Editing an antibody against a Knr4/Smi1-like protein

The target is a Knr4/Smi1-like domain-containing protein from Actinomycetes.

Target sequence: MNAPASERELRDLEAALGQSLPRALRELLLVSDGVVDADGTDVVWSAEHIGLTNAEFRGSADFRMLYMPFDALVFFGDNGGGDQFAAVRTPERDDVFVWDHENDSRTWVAARLETYLRGALSRPGEDWYR

Starting antibody Fv, numbered sequentially along each chain: VH: QVQLQESGPGLVKPSETLSLTCTVSGFSVSSSFWHWVRQAPGKGLEWLGVIYGRGRTAYNTPFTSRLTISVDTSKNQFSLKLSSVTAADTAVYYCARYVHLGSLHWGQGTLVTVSS VL: EIVLTQSPDFQSVTPKEKVTITCRASQSVSSFLHWYQQKPDQSPKLLIKHASTLESGIPSRFSGSGSGTDFTLTINSLEAEDAATYYCQQSKSFPKTFGQGTKLEIK

Predicted starting complex, target first:
């Protein structure tokens, strides 16, 4: 368990994203600023990491050239191998999707963050969502 | 640790094609954005273009008709060709790797002189 | 194309003083603005990414601030080794563009 993110940090993150975080993710970050599995993988990133990664995906000219837009998604974690997990924010939903960095696919993983966490933490080092 | 090394002829005649190669070690050329930037002697930095792996390119507008950036995955290299060069193309040429948020890590650079 | 204008073009500075360099963008680059140091006969070296994030291995006397169109690089206590040319670079839009450079010399 990491130290909690502050309410100020989360408001700044939401302002930078232009939208609210999923409530479950916001509540988790107020308890622990990120979650690391037994293998050292950031299955949920810190608020700072979430902010920087989503800024890159949405706004960097390089990413905009290569991939379909990411504005409908908020990325919050990874599998340690390049795949990254996101919540859908347009429309606002609790579903978790995985982005495959090799082919730009966006594939459903779980109905909500709790289910994602159970999968990721119970099977470290596995691509349990496939 | 990722390392970038430019190579190619240091002298090119006017109207010919400038050709440079960047050898990448410590990272797959297929998995990142690779840039070329140049700096004329005593001048500032000028971005030339970018390639992702074997895929899409984007070139700075003045160079769109003369510039080709390509990748050779078997040698883990990417290359620059600039056709129809003039003395104005004399510069140090840098290859560079995308790091985060569009920032760059640079190779050592190689001077190319365009002269008859 | 987004034009980056640095100020000053040149500054002669005394060691241990605070130095500021500004970069103004012709249109908003959000926080997609980076700072590089280039010493003579060397390639540019990344100092600050995304307006304010210090690159690993860079001394903490370097800091960056700003967003939108106005950005500042600060060296809080200048050391002799900091004599170099400094460039800002934006990555919001292609073409990626650089400021014209700010040369710092030691008095």
């Amino acid at each position: 368990m990491n130290a909690p993110a502050s309410e100020r940090e989360l408001r700044d993150l939401e302002a930078a994203l232009g939208q609210s975080l999923p409530r479950a993710l916001r509540e988790l970050l107020l308890v622990s600023d990120g979650v690391v599995d037994a293998d050292g993988t950031d299955v949920v990133w810190s608020a700072e990491h979430i902010g920087l990664t989503n800024a890159e995906f949405r706004g960097s000219a390089d990413f905009r050239m290569l991939y379909m837009p990411f504005d409908a998604l908020v990325f919050f974690g990874d599998n340690g191998g390049g795949d990254q997990f996101a919540a859908v924010r347009t429309p606002e939903r609790d579903d978790v999707f995985v982005w495959d960095h090799e082919n730009d696919s966006r594939t459903w993983v779980a109905a909500r963050l709790e289910t994602y966490l159970r999968g990721a933490l119970s099977r470290p080092g596995e691509d349990w969502y496939r | 640790q990722v390392q970038l090394q430019e190579s190619g002829p240091g002298l090119v005649k006017p109207s010919e094609t400038l050709s440079l190669t960047c050898t990448v070690s410590g990272f797959s050329v297929s998995s990142s954005f690779w840039h070329w930037v140049r700096q004329a002697p005593g001048k500032g930095l000028e971005w030339l273009g970018v390639i992702y792996g074997r895929g899409r390119t984007a070139y700075n507008t003045p160079f769109t008709s003369r510039l080709t950036i390509s990748v050779d995955t078997s040698k883990n290299q990417f290359s620059l060709k600039l056709s129809s060069v003039t003395a104005a193309d004399t510069a140090v040429y840098y290859c560079a790797r995308y790091v985060h948020l569009g920032s760059l890590h640079w190779g050592q650079g190689t001077l190319v002189t365009v002269s008859s | 194309e987004i034009v980056l204008t640095q100020s000053p073009d040149f500054q002669s500075v005394t060691p241990k003083e605070k130095v500021t360099i500004t970069c103004r963008a012709s249109q908003s680059v959000s926080s997609f603005l980076h700072w590089y140091q280039q010493k003579p006969d060397q390639s540019p070296k990344l100092l600050i990414k995304h307006a304010s994030t210090l690159e690993s291995g860079i001394p903490s006397r370097f800091s960056g601030s700003g967003s939108g169109t106005d950005f500042t690089l600060t060296i809080n206590s200048l050391e002799a080794e900091d004599a170099a040319t400094y460039y800002c670079q934006q990555s919001k839009s292609f073409p990626k563009t650089f400021g014209q450079g700010t040369k710092l010399e030691i008095k």

All structures and binding effects here are model predictions, and experiments might show something different.

The first mutant combines heavy Y98W, heavy G102E and light F94Y. Predicted binding is far weaker than for the starting design, which remains the incumbent, the best design so far. In that design, heavy Y98 hydrogen-bonds to target E56 and S60 and lies against E56, D62 and F63. Light F94 rests on target A61, D62 and M65, while heavy G102 grazes target S60 and D62. The mutant cannot be placed reliably on the target, so its contacts are unknown. Larger rings may crowd the site, or the new glutamate may repel target D62, but no edit can be blamed individually.

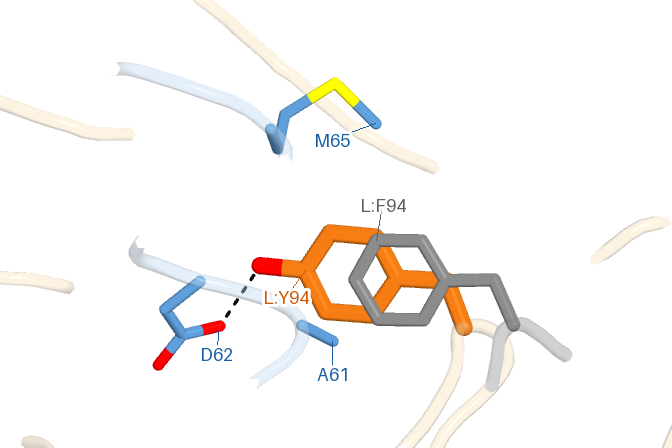
Light F94Y is shown with target A61, D62 and M65, with the old side chain in gray, the new one in orange and the target residues in blue. Here and below, any dashes link polar atoms that lie close in one sampled model; the text counts only contacts that most of the models share.

The next mutant carries heavy F33N, heavy G102T and light F32S. It is strongly disfavored by the calculation, and the incumbent stays. Heavy F33 normally covers target D62, F63, M65 and L66, and light F32 sits against target A55, G59 and S60. No dependable bound structure emerges after the edits. Trading these rings for small polar groups plausibly removes much of the packing surface, although the added bulk at heavy 102 could also contribute.

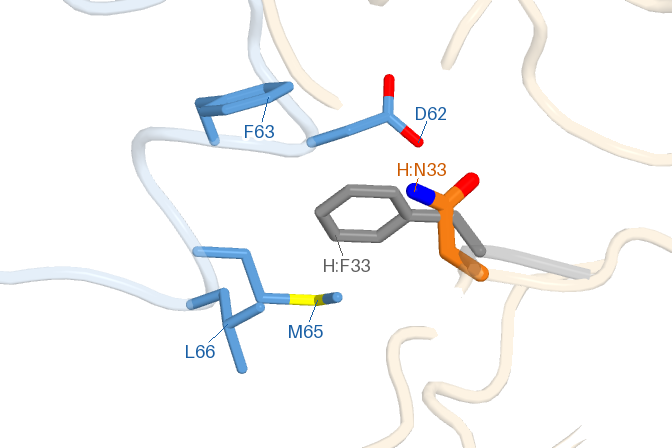
Heavy F33N is overlaid on the earlier design's pose, beside target D62, F63, M65 and L66.

With light H50Y, in CDR-L2, predicted affinity is higher, and this mutant becomes the incumbent. The histidine only brushes target L52 and A55, whereas the tyrosine settles against both. These are nonpolar residues on a helix, and a larger, less polar ring probably covers them more effectively.

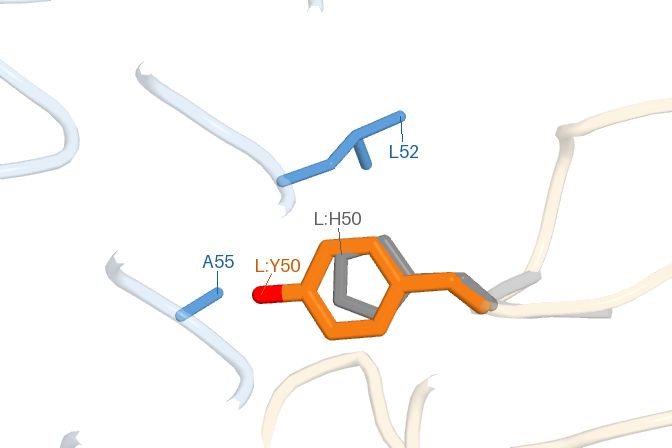
Light H50Y is shown with target L52 and A55.

Heavy Y98L, in CDR-H3, reduces predicted binding and is not kept. Leucine still meets target D62, but it loses the tyrosine's hydrogen bonds to target E56 and S60 and its packing against E56 and F63. Leucine is shorter and has no hydroxyl, so this position seems to need more than a hydrophobic group. The edit removes ring and hydroxyl together, leaving their separate worth open.

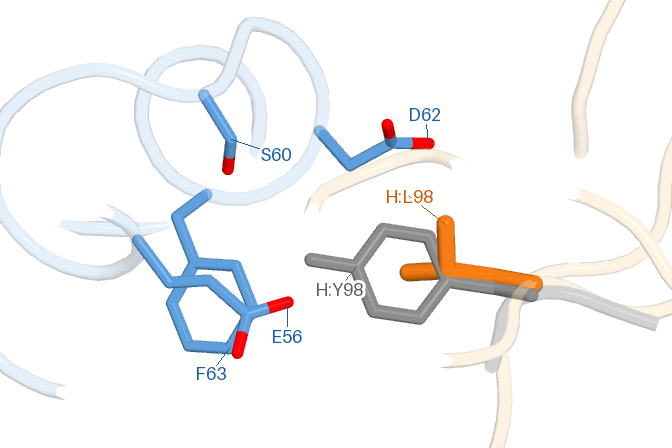
Heavy Y98L appears among target E56, S60, D62 and F63.

Light K92H, in CDR-L3, leaves predicted binding essentially unchanged, so the incumbent keeps its lysine. Either residue hydrogen-bonds to target R64 through its own backbone. A main-chain bond can survive a change of side chain, which likely explains the tolerance.

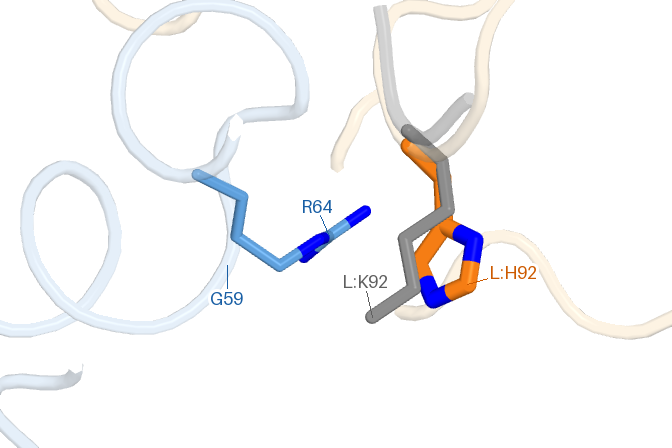
Light K92H is drawn with target G59 and R64.

For light T53L, in CDR-L2, predicted binding is stronger, and the edit joins light Y50 in the incumbent. Threonine scarcely reaches target L52, while leucine packs against it. As with light H50Y, a marginal contact with this nonpolar patch becomes a real one, and burying hydrophobic surface is the likely benefit. Elsewhere in the model, heavy R56 also gains contact with target L66.

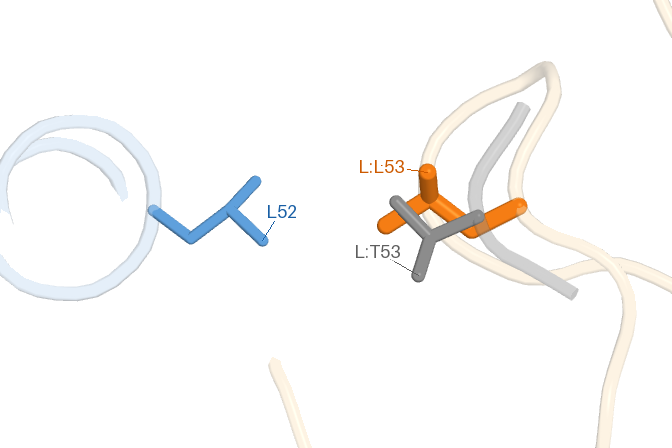
Light T53L is shown beside target L52.

Heavy R54K, in CDR-H2, is neither favored nor disfavored by the calculation, and the incumbent stands. The arginine only skims target E102, and the lysine makes no lasting contact with the target. Despite the opposite charges, the original encounter appears too marginal to matter.

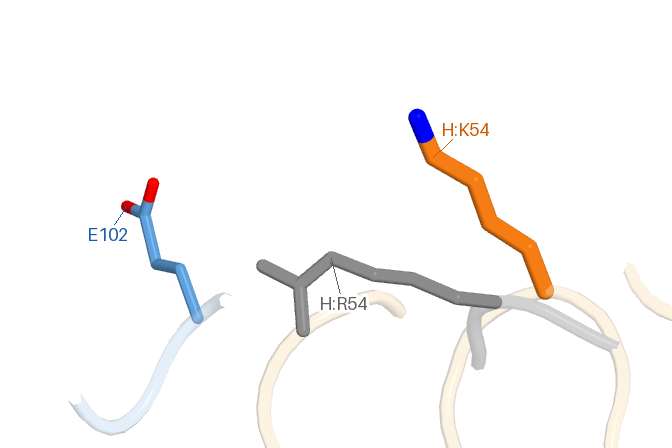
Heavy R54K is drawn with target E102.

With heavy H35K, in CDR-H1, predicted affinity is much lower, and the mutant is set aside. The histidine hydrogen-bonds to target D62, but the lysine version gives no trustworthy complex to inspect. Lysine might seem a natural partner for aspartate, yet in the incumbent light K96 already forms a salt bridge with target D62. One possibility is that another positive charge in that confined space costs more than it returns.

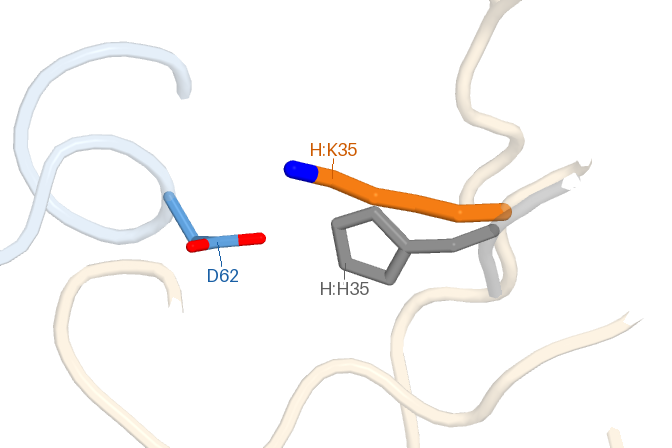
Heavy H35K is overlaid on the earlier design's pose, next to target D62.

After heavy H100R, in CDR-H3, predicted binding is about the same, and the edit is not carried forward. The histidine makes only glancing contact with target E56, whereas arginine lies along it and forms a salt bridge. The contacts alone do not explain the lack of gain. Stripping water from charged groups and immobilizing a long side chain may offset the attraction.

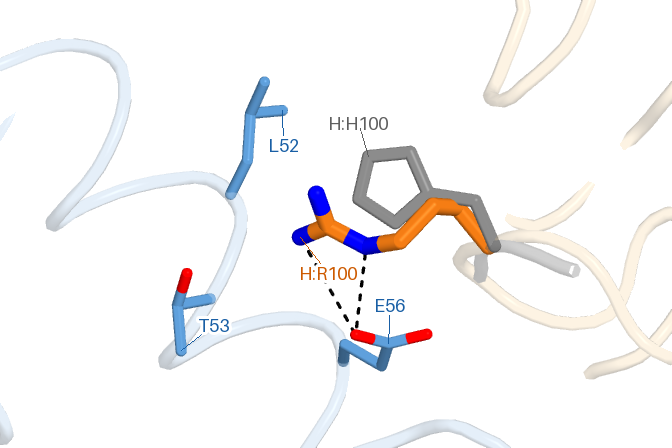
Heavy H100R appears with target L52, T53 and E56.

Another mutant brings together heavy F33Y, heavy Y98L and light E55Q. Predicted binding is greatly reduced, and the incumbent is retained. Heavy Y33 keeps target L66 and gains packing and a hydrogen bond with target Y67, but gives up D62, F63 and M65. Heavy L98 again contacts only target D62, and light 55 has no steady partner as either residue. Heavy Y98L is already harmful alone. The larger loss here may arise because neither heavy position now holds target F63, though the edits' shares cannot be separated.

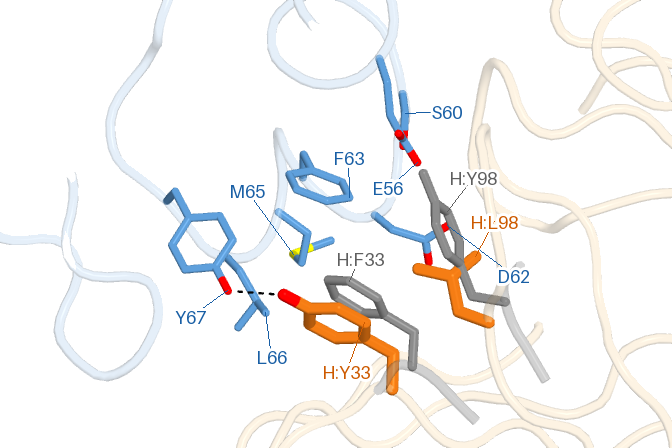
Heavy F33Y and heavy Y98L are shown with target E56, S60, D62, F63, M65, L66 and Y67.

Heavy R56E reverses a charge in CDR-H2, and predicted affinity is roughly unchanged, so the arginine stays. It hydrogen-bonds to the backbone of target M65 and leans on target L66, while the glutamate merely brushes L66. Heavy H100 meanwhile gains packing against target L52. Either the arginine's contacts are worth little or that adjustment compensates for them.

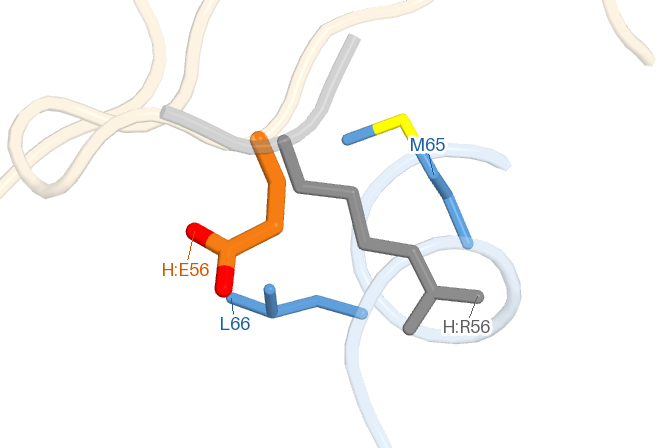
Heavy R56E is drawn beside target M65 and L66.

The next mutant combines heavy H35K, light K92H and light K96E. It is favored by the calculation, and all three edits enter the incumbent. Heavy K35 forms a salt bridge with target D62 in place of the histidine's hydrogen bond. Light 96 loses its own bridge and now puts a negative charge near that aspartate. Light K92 only grazes target G59 and A61 in the preceding incumbent, whereas light H92 hydrogen-bonds to the G59 backbone and, through its own backbone, to target R64. Nearby, heavy Y52 gains a hydrogen bond to target D62 and packing against M65, and heavy R56 shifts its packing from target L66 to M65.

On earlier incumbents, heavy H35K alone is strongly disfavored and light K92H alone is neutral, which suggests that the edits depend on one another. Light K96E may let heavy K35 take over target D62 by removing a competing positive charge, and perhaps by stabilizing the new lysine. That would explain why an acid is tolerated so near the aspartate, but it remains an inference because light K96E is not tested alone.

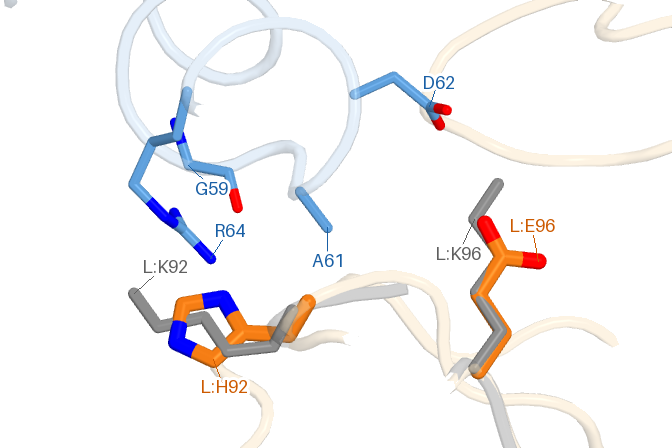
Light K92H and light K96E appear with target G59, A61, D62 and R64.

Light Y50F makes no appreciable difference to predicted binding, and the incumbent keeps tyrosine. Both rings rest on target L52 and A55, and light H92 picks up packing against target G59. The hydroxyl seems dispensable, supporting the idea that the earlier gain at light 50 comes from the ring.

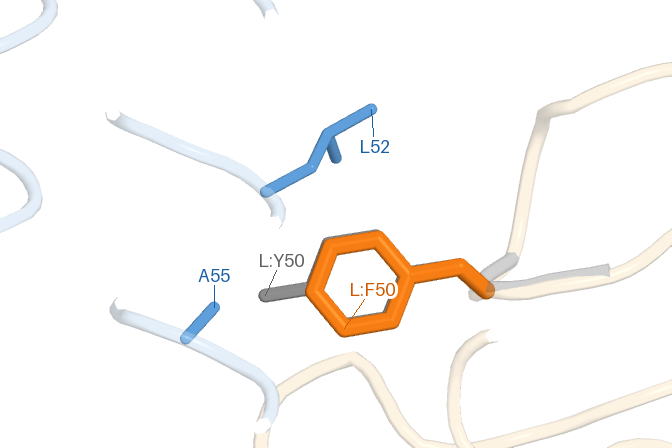
Light Y50F is shown with target L52 and A55.

With heavy F33Y on its own, predicted binding is weaker, so phenylalanine is retained. The tyrosine preserves contact with target D62, F63 and L66 and adds packing and a hydrogen bond with target Y67. Heavy R56 also gains target L66, and heavy A58 gains target M65. However, heavy Y52 loses its hydrogen bond to target D62 and its packing against D62 and M65. The added hydroxyl may thus disturb a neighbor whose interactions are worth more than the new ones.

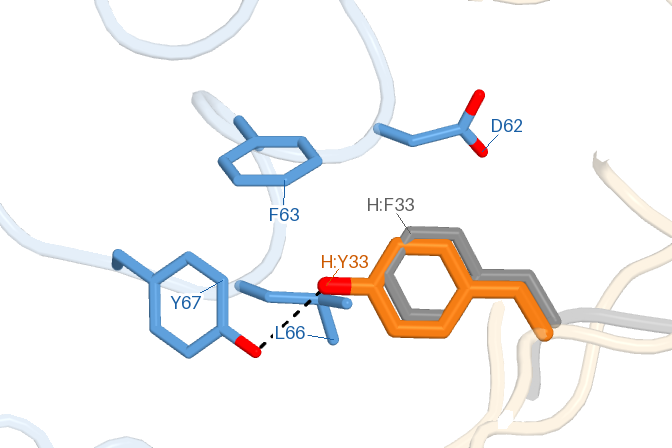
Heavy F33Y is drawn with target D62, F63, L66 and Y67.

The best design overall carries heavy H35K with light H50Y, T53L, K92H and K96E. Its predicted binding is far stronger than that of the starting design, and its interface is modelled with confidence.

Final design: VH: QVQLQESGPGLVKPSETLSLTCTVSGFSVSSSFWKWVRQAPGKGLEWLGVIYGRGRTAYNTPFTSRLTISVDTSKNQFSLKLSSVTAADTAVYYCARYVHLGSLHWGQGTLVTVSS VL: EIVLTQSPDFQSVTPKEKVTITCRASQSVSSFLHWYQQKPDQSPKLLIKYASLLESGIPSRFSGSGSGTDFTLTINSLEAEDAATYYCQQSHSFPETFGQGTKLEIK

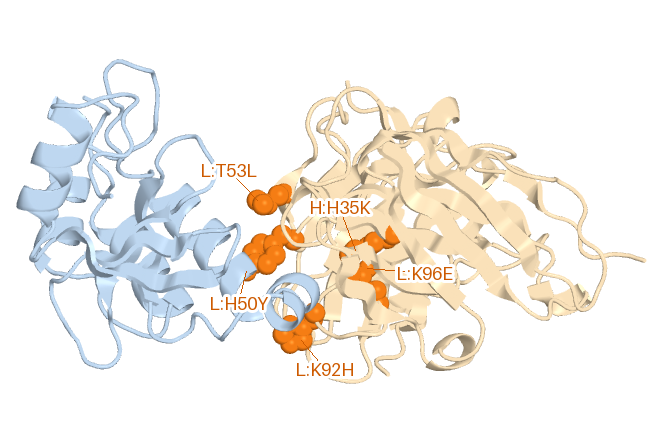
The whole final complex shows the target in pale blue and the antibody in pale orange, with side chains that differ from the start as orange spheres.

For this target, the predictions favor aromatic side chains over the stretch from A55 to L66. Heavy F33 and Y98 share target D62 and F63, with Y98 also hydrogen-bonding to target E56. Heavy Y52 and light F94 meet target D62 and M65, and light F32 covers target A55, E56, G59 and S60. The patch around target L52 rewards nonpolar coverage, from tyrosine or phenylalanine at light 50 and leucine at light 53. Target D62 appears to suit a single lysine partner, best supplied by heavy K35 in the company of light E96 and H92. Backbone hydrogen bonds from heavy L101 and light S91 and H92 add to the fit.

The predictions disfavor lysines at heavy 35 and light 96 together, leucine at heavy 98 and tyrosine at heavy 33. Both mutants that replace interface rings while enlarging heavy G102 also fare badly. The charged substitutions tried at heavy 54, 56 and 100 bring no predicted gain, so a new polar contact is best judged together with its effect on the neighbors.